Mutating an antibody Fv against a Ligilactobacillus ArsR-type protein

The target was an HTH arsR-type domain-containing protein from Ligilactobacillus.

Target sequence: MMTVGSGLSSRQSKILNDFENELDVLTALADDKRQHLITLLCEHSREGLTVSEITRMMPITQPAVSHHLKILRKAGLVTYDKRGLESIYRLTLREPFERLEKNIHAMSVWIN

Starting Fv, with the heavy chain (HC) and light chain (LC) each numbered sequentially: VH: QVQLQESGPGLVKPSETLSLTCTVSGFNSSLVLVHWVRQAPGKGLEWLGVITPFGSTYYNTPFTSRLTISVDTSKNQFSLKLSSVTAADTAVYYCAREGHMSPDHWGQGTLVTVSS VL: EIVLTQSPDFQSVTPKEKVTITCRASQSVSTDLHWYQQKPDQSPKLLIKHASTLQSGIPSRFSGSGSGTDFTLTINSLEAEDAATYYCQQSNNRPDTFGQGTKLEIK

All structures and changes in binding described here were computed, and none was measured experimentally.

The first mutant carried LC D96G. In the starting design, which served as the baseline, LC Asp96 formed a salt bridge with target Arg56. The mutation was predicted to diminish binding. The mutant could not be placed reliably on the target, so there were no new contacts to read. Glycine has no side chain to pair with an arginine, which made the lost salt bridge the likely cause, although a more flexible loop may have contributed.

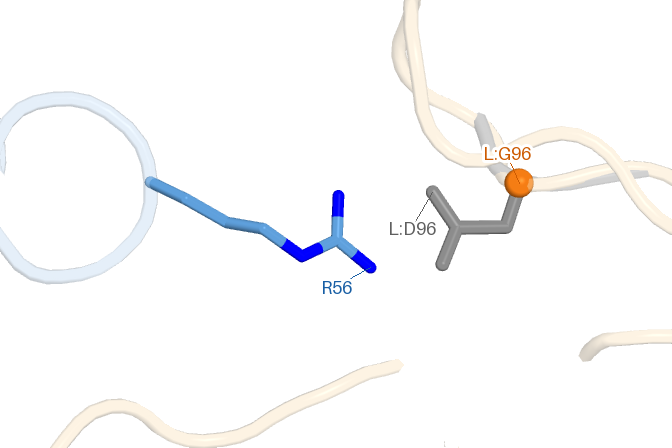
LC D96G overlaid on the baseline pose near target Arg56, with the old side chain in gray, the new in orange and target residues in blue. Dashes in these pictures mark polar contacts in a single prediction; the text goes by what most predictions agree on, which may be fewer bonds.

HC E98L replaced a CDR-H3 glutamate that lay against the same target Arg56 and made its own salt bridge to it. Predicted binding diminished, and the baseline stayed. No dependable complex emerged. Leucine is similar in size to glutamate but uncharged, so the result suggested that the arginine needed an acidic partner from each antibody chain.

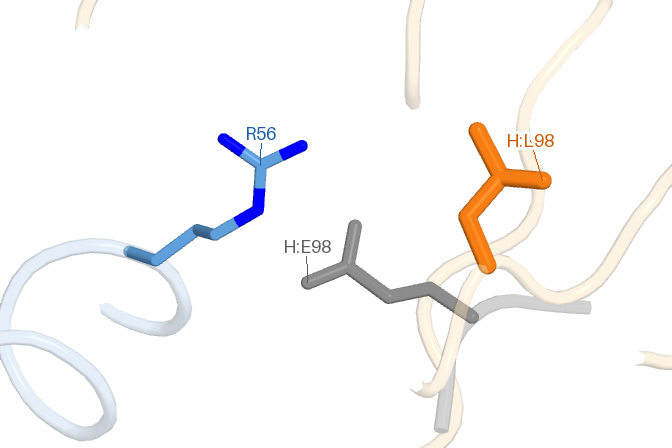
HC E98L overlaid on the baseline pose, with target Arg56.

The next mutant combined HC N28L and HC S56I. HC Asn28 only grazed target Glu43, and HC Ser56 was just within reach of target Pro59. Together the mutations were predicted to diminish binding, and neither was kept. The mutant's position on the target was uncertain. Both changes put hydrophobic groups at polar edge positions, but the contacts did not explain the loss or show which was responsible.

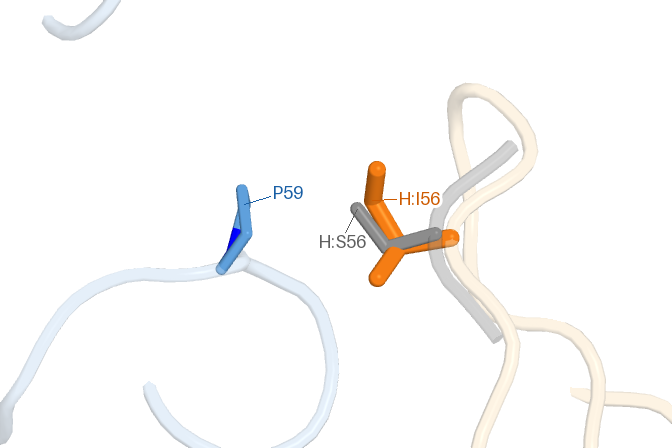
HC S56I beside target Pro59.

HC L33Y exchanged a CDR-H1 leucine that rested on target Met57 for tyrosine. This was predicted to diminish binding, so leucine remained. With no trustworthy structure for the mutant, one could only infer that the larger, stiffer ring fitted poorly in the space the leucine had occupied.

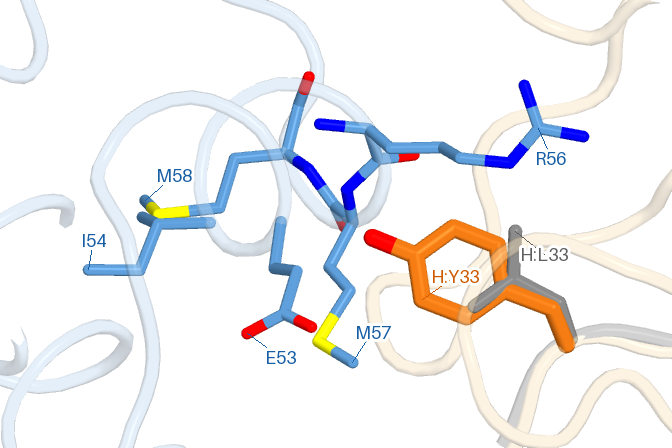
HC L33Y overlaid on the baseline pose, with target Glu53, Ile54, Arg56, Met57 and Met58.

In CDR-H2, HC T52I altered a threonine that made only glancing contact with target Arg56 and Met57. The mutation was predicted to boost binding greatly, and this mutant became the baseline. HC Ile52 packed against target Met58 and Pro59, while HC Leu33 gained contact with target Arg56 and HC Ser56 with target Pro59. Isoleucine keeps threonine's branched shape but trades the hydroxyl for a longer hydrocarbon arm. That probably let it cover the nonpolar methionine and proline of this target loop and helped its neighbors settle closer.

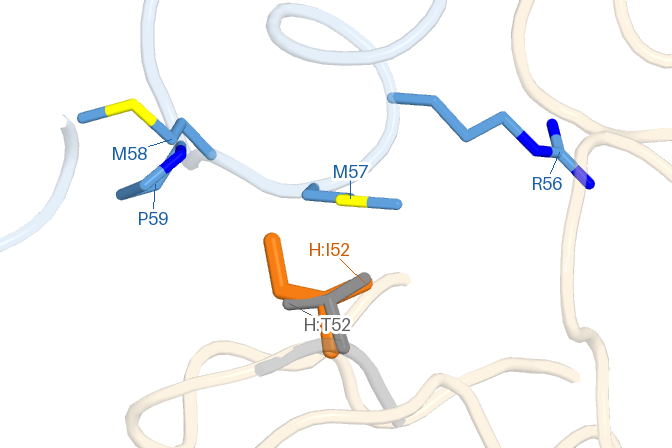
HC T52I with target Arg56, Met57, Met58 and Pro59.

LC R94E reversed a charge in CDR-L3. LC Arg94 hydrogen-bonded to the backbone of target Arg56, which also brought the two positive side chains close together. Binding was predicted to diminish sharply, and the mutation was dropped. No reliable pose was obtained. The backbone bond may have been worth more than the repulsion cost, and glutamate cannot donate such a bond. Another negative charge near LC Asp96 may also have been unfavorable.

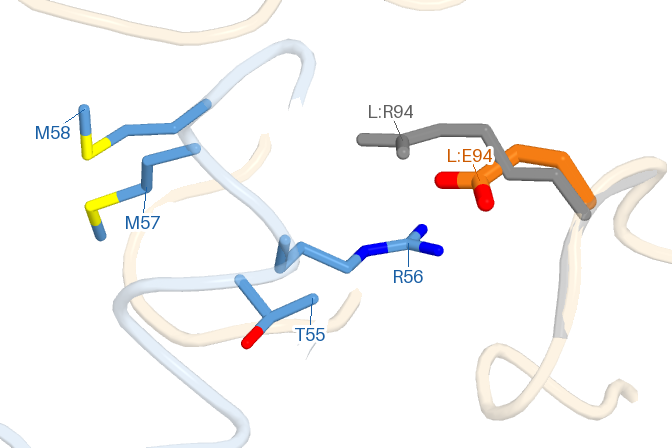
LC R94E overlaid on the baseline pose, with target Thr55, Arg56, Met57 and Met58.

HC L33N and HC F54W came as a pair. HC Leu33 lay against target Arg56 and Met57, and HC Phe54 against target His36, Thr39 and Leu40 on a helix. Predicted binding was essentially unchanged, so the baseline stood. HC Asn33 hydrogen-bonded to the backbone of target Arg56, and HC Trp54 covered the same patch as the phenylalanine. HC Met101 gained packing with target Ser52, whereas HC Ser56 lost its packing with target Pro59, as did HC Glu98 with target Arg56. Either both mutations were tolerated or their effects offset each other.

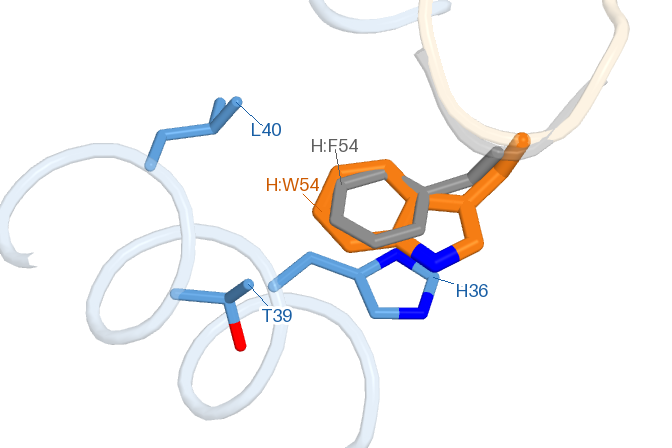
HC F54W with target His36, Thr39 and Leu40.

HC G99Y placed a large side chain in CDR-H3, where the glycine had merely brushed target Met57. A boost in binding was predicted, and the mutation joined HC T52I in the baseline. HC Tyr99 packed against target Glu43 and His44 and hydrogen-bonded to both the side chain and backbone of that glutamate. HC His100 lost its packing with target Glu47. The tyrosine apparently more than repaid this by reaching a stretch of helix that glycine could not.

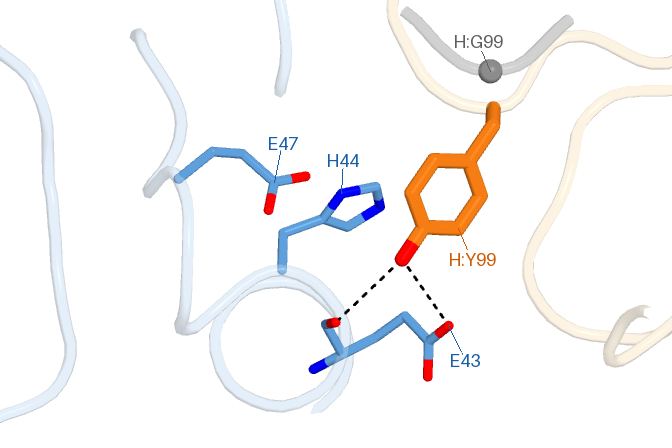
HC G99Y with target Glu43, His44 and Glu47.

LC H50E changed a CDR-L2 histidine that had no consistent contact with the target. It left predicted binding about level and was not carried forward. LC Glu50 sat near the like charge of target Glu53, and HC Glu98 no longer packed against target Arg56. Both looked unfavorable, so the contacts did not account for the tolerance, though water may have screened the charges.

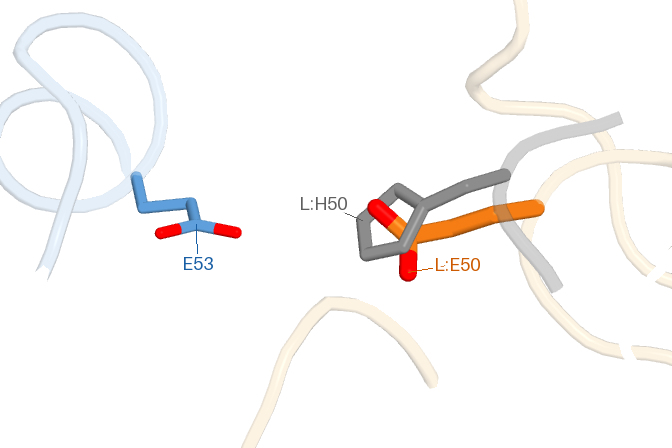
LC H50E beside target Glu53.

Another mutant paired HC L33I with HC M101Y. In the current baseline, HC Leu33 only skimmed target Arg56 and Met57, while HC Met101 packed against target Glu53 and Arg56. The pair was predicted to diminish binding and was set aside. Locally the contacts looked richer: HC Ile33 pressed on target Arg56 and Met57, and HC Tyr101 hydrogen-bonded to target Thr50 and Ser52 while packing against Ser52, Glu53 and Arg56. However, HC Tyr99 gave up its hydrogen bond to target Glu43 and its packing on Glu43 and His44, bonding to target Glu47 instead. That disturbance may have outweighed the gains, but it could not be assigned to either mutation.

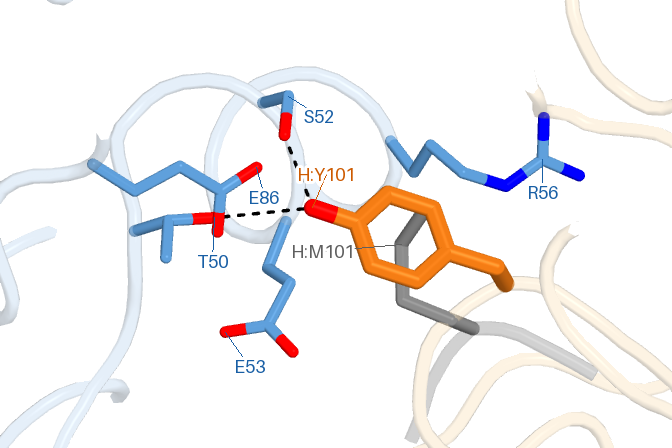
HC M101Y with target Thr50, Ser52, Glu53, Arg56 and Glu86.

HC L33Y was then tried in the baseline containing HC Ile52 and HC Tyr99, where the leucine lightly touched target Arg56 and Met57. Here it was predicted to diminish binding severely, and leucine was retained. HC Tyr33 packed against both target residues and hydrogen-bonded to the Arg56 backbone. Meanwhile HC Tyr99 lost its hydrogen bond and packing with target Glu43, and both it and HC His100 formed hydrogen bonds to target Glu47. Tyrosine had now fared poorly in two backgrounds, plausibly because its bulk displaced the neighboring CDR-H3 loop.

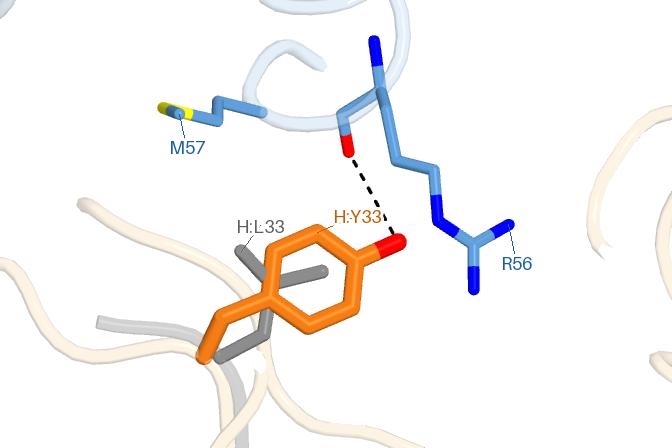
HC L33Y with target Arg56 and Met57.

HC I52N put a polar side chain of similar size in place of the isoleucine, which by now contacted target Met57, Met58 and Pro59. Predicted binding diminished steeply, leaving the baseline in place. The mutant had no well-defined position on the target. An amide buried against methionine and proline side chains would shed water without finding good hydrogen-bond partners, which probably explained the loss.

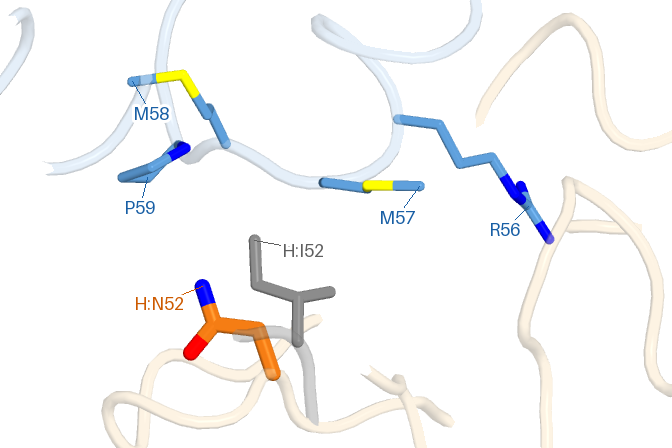
HC I52N overlaid on the baseline pose, with target Arg56, Met57, Met58 and Pro59.

HC I52L swapped the same isoleucine, lying on target Met57, Met58 and Pro59, for its isomer. This made little difference to predicted binding, and isoleucine stayed. HC Leu52 packed against target Met58 and Pro59, HC Leu33 took up contact with target Met57, and HC Leu31 lost its packing with target Thr39. Alongside the threonine and asparagine results, this suggested that hydrophobic bulk mattered more here than exact branching.

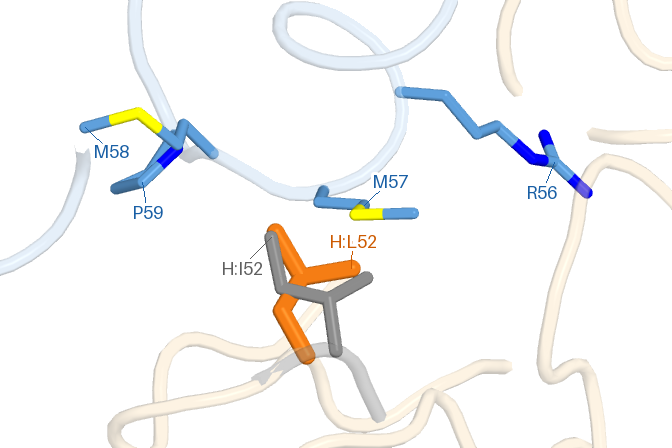
HC I52L with target Arg56, Met57, Met58 and Pro59.

HC V32Y and LC D32H changed the first CDR of each chain, at positions where neither original residue made lasting contact with the target. The combination was predicted to boost binding, and both mutations entered the baseline. HC Tyr32 hydrogen-bonded to target Glu43 and packed against Glu43 and His44, while LC His32 made only faint contact with target Ser52 and Glu86. HC Tyr99 shifted from target Glu43 to Glu47, HC His100 gained a hydrogen bond to target His44, and HC Leu33 packed against target Met57, although HC Ser56 drew away from target Pro59. Unlike the earlier mutants in which HC Tyr99 shifted, this one supplied another tyrosine to engage target Glu43. That was a plausible source of the gain, but removing the LC Asp32 charge could also have helped, and neither mutation was tested alone.

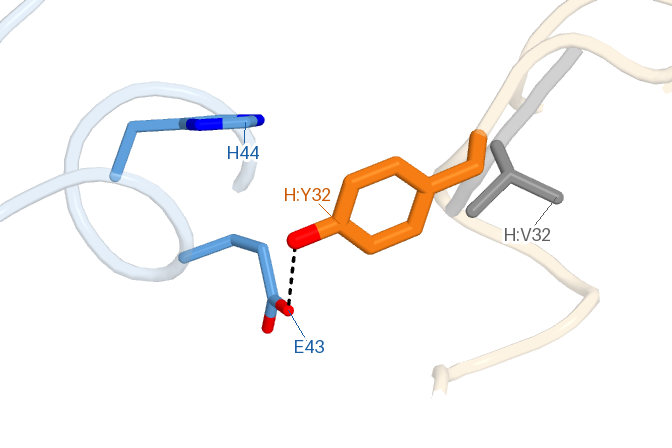
HC V32Y with target Glu43 and His44.

HC H100V replaced a histidine that hydrogen-bonded to target His44, Glu47 and Glu53 and packed against those glutamates. Binding was predicted to hold roughly steady, and the baseline was kept. HC Val100 lacked the hydrogen bonds but packed against target Leu49 and Glu53. HC Ser56 regained target Pro59, and HC Met101 lost its packing with target Ser52. Surface hydrogen bonds compete with water and often add little, so nonpolar contact may have been a fair exchange.

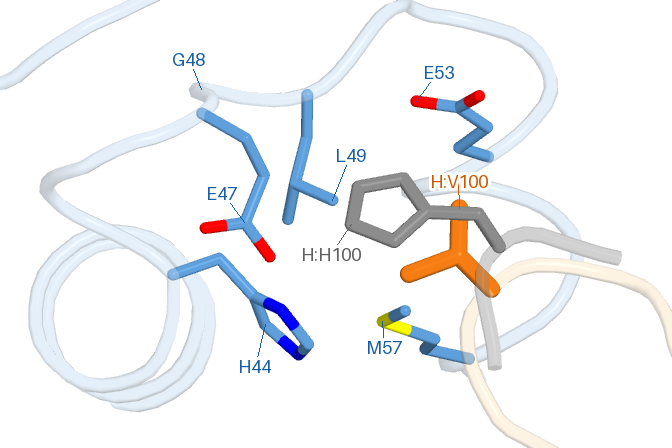
HC H100V with target His44, Glu47, Gly48, Leu49, Glu53 and Met57.

The best design overall carried HC V32Y, HC T52I, HC G99Y and LC D32H. Together these were predicted to boost binding greatly over the start, and the complex was modelled with confidence.

Final sequence: VH: QVQLQESGPGLVKPSETLSLTCTVSGFNSSLYLVHWVRQAPGKGLEWLGVIIPFGSTYYNTPFTSRLTISVDTSKNQFSLKLSSVTAADTAVYYCAREYHMSPDHWGQGTLVTVSS VL: EIVLTQSPDFQSVTPKEKVTITCRASQSVSTHLHWYQQKPDQSPKLLIKHASTLQSGIPSRFSGSGSGTDFTLTINSLEAEDAATYYCQQSNNRPDTFGQGTKLEIK

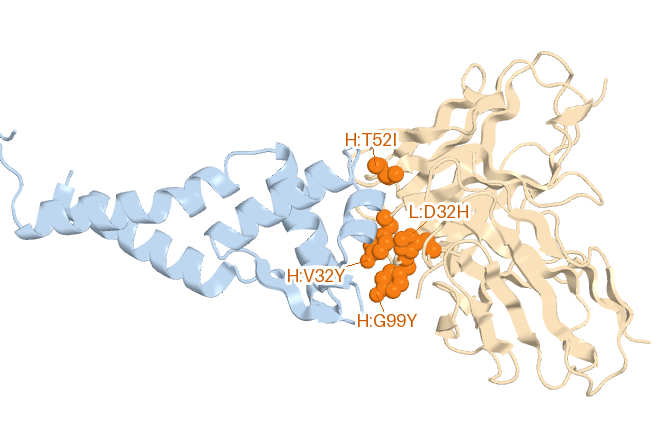
The whole final complex, with the target in pale blue, the Fv in pale orange and the side chains that differ from the start as orange spheres.

The predictions favored a binder that surrounded target Arg56, with acidic side chains at HC 98 and LC 96 and hydrogen bonds from LC Arg94 and the backbone of LC Ser91. They also favored isoleucine or leucine at HC 52, against the nonpolar target stretch from Met57 to Pro59. Along the target helix from His36 to His44, the best design placed hydrophobic HC Leu31 and HC Pro53, an aromatic ring at HC 54, and tyrosines at HC 32 and HC 99 that combined packing with hydrogen bonds to target Glu43 and Glu47. HC Met101 covered target Ser52, Glu53 and Arg56, while HC 100 and LC 50 each tolerated a quite different side chain. The predictions argued against removing either acid beside target Arg56, reversing the charge at LC 94, leaving a polar residue at HC 52 or putting tyrosine at HC 33. They also tended to disfavor added contacts that left target Glu43 without a tyrosine partner.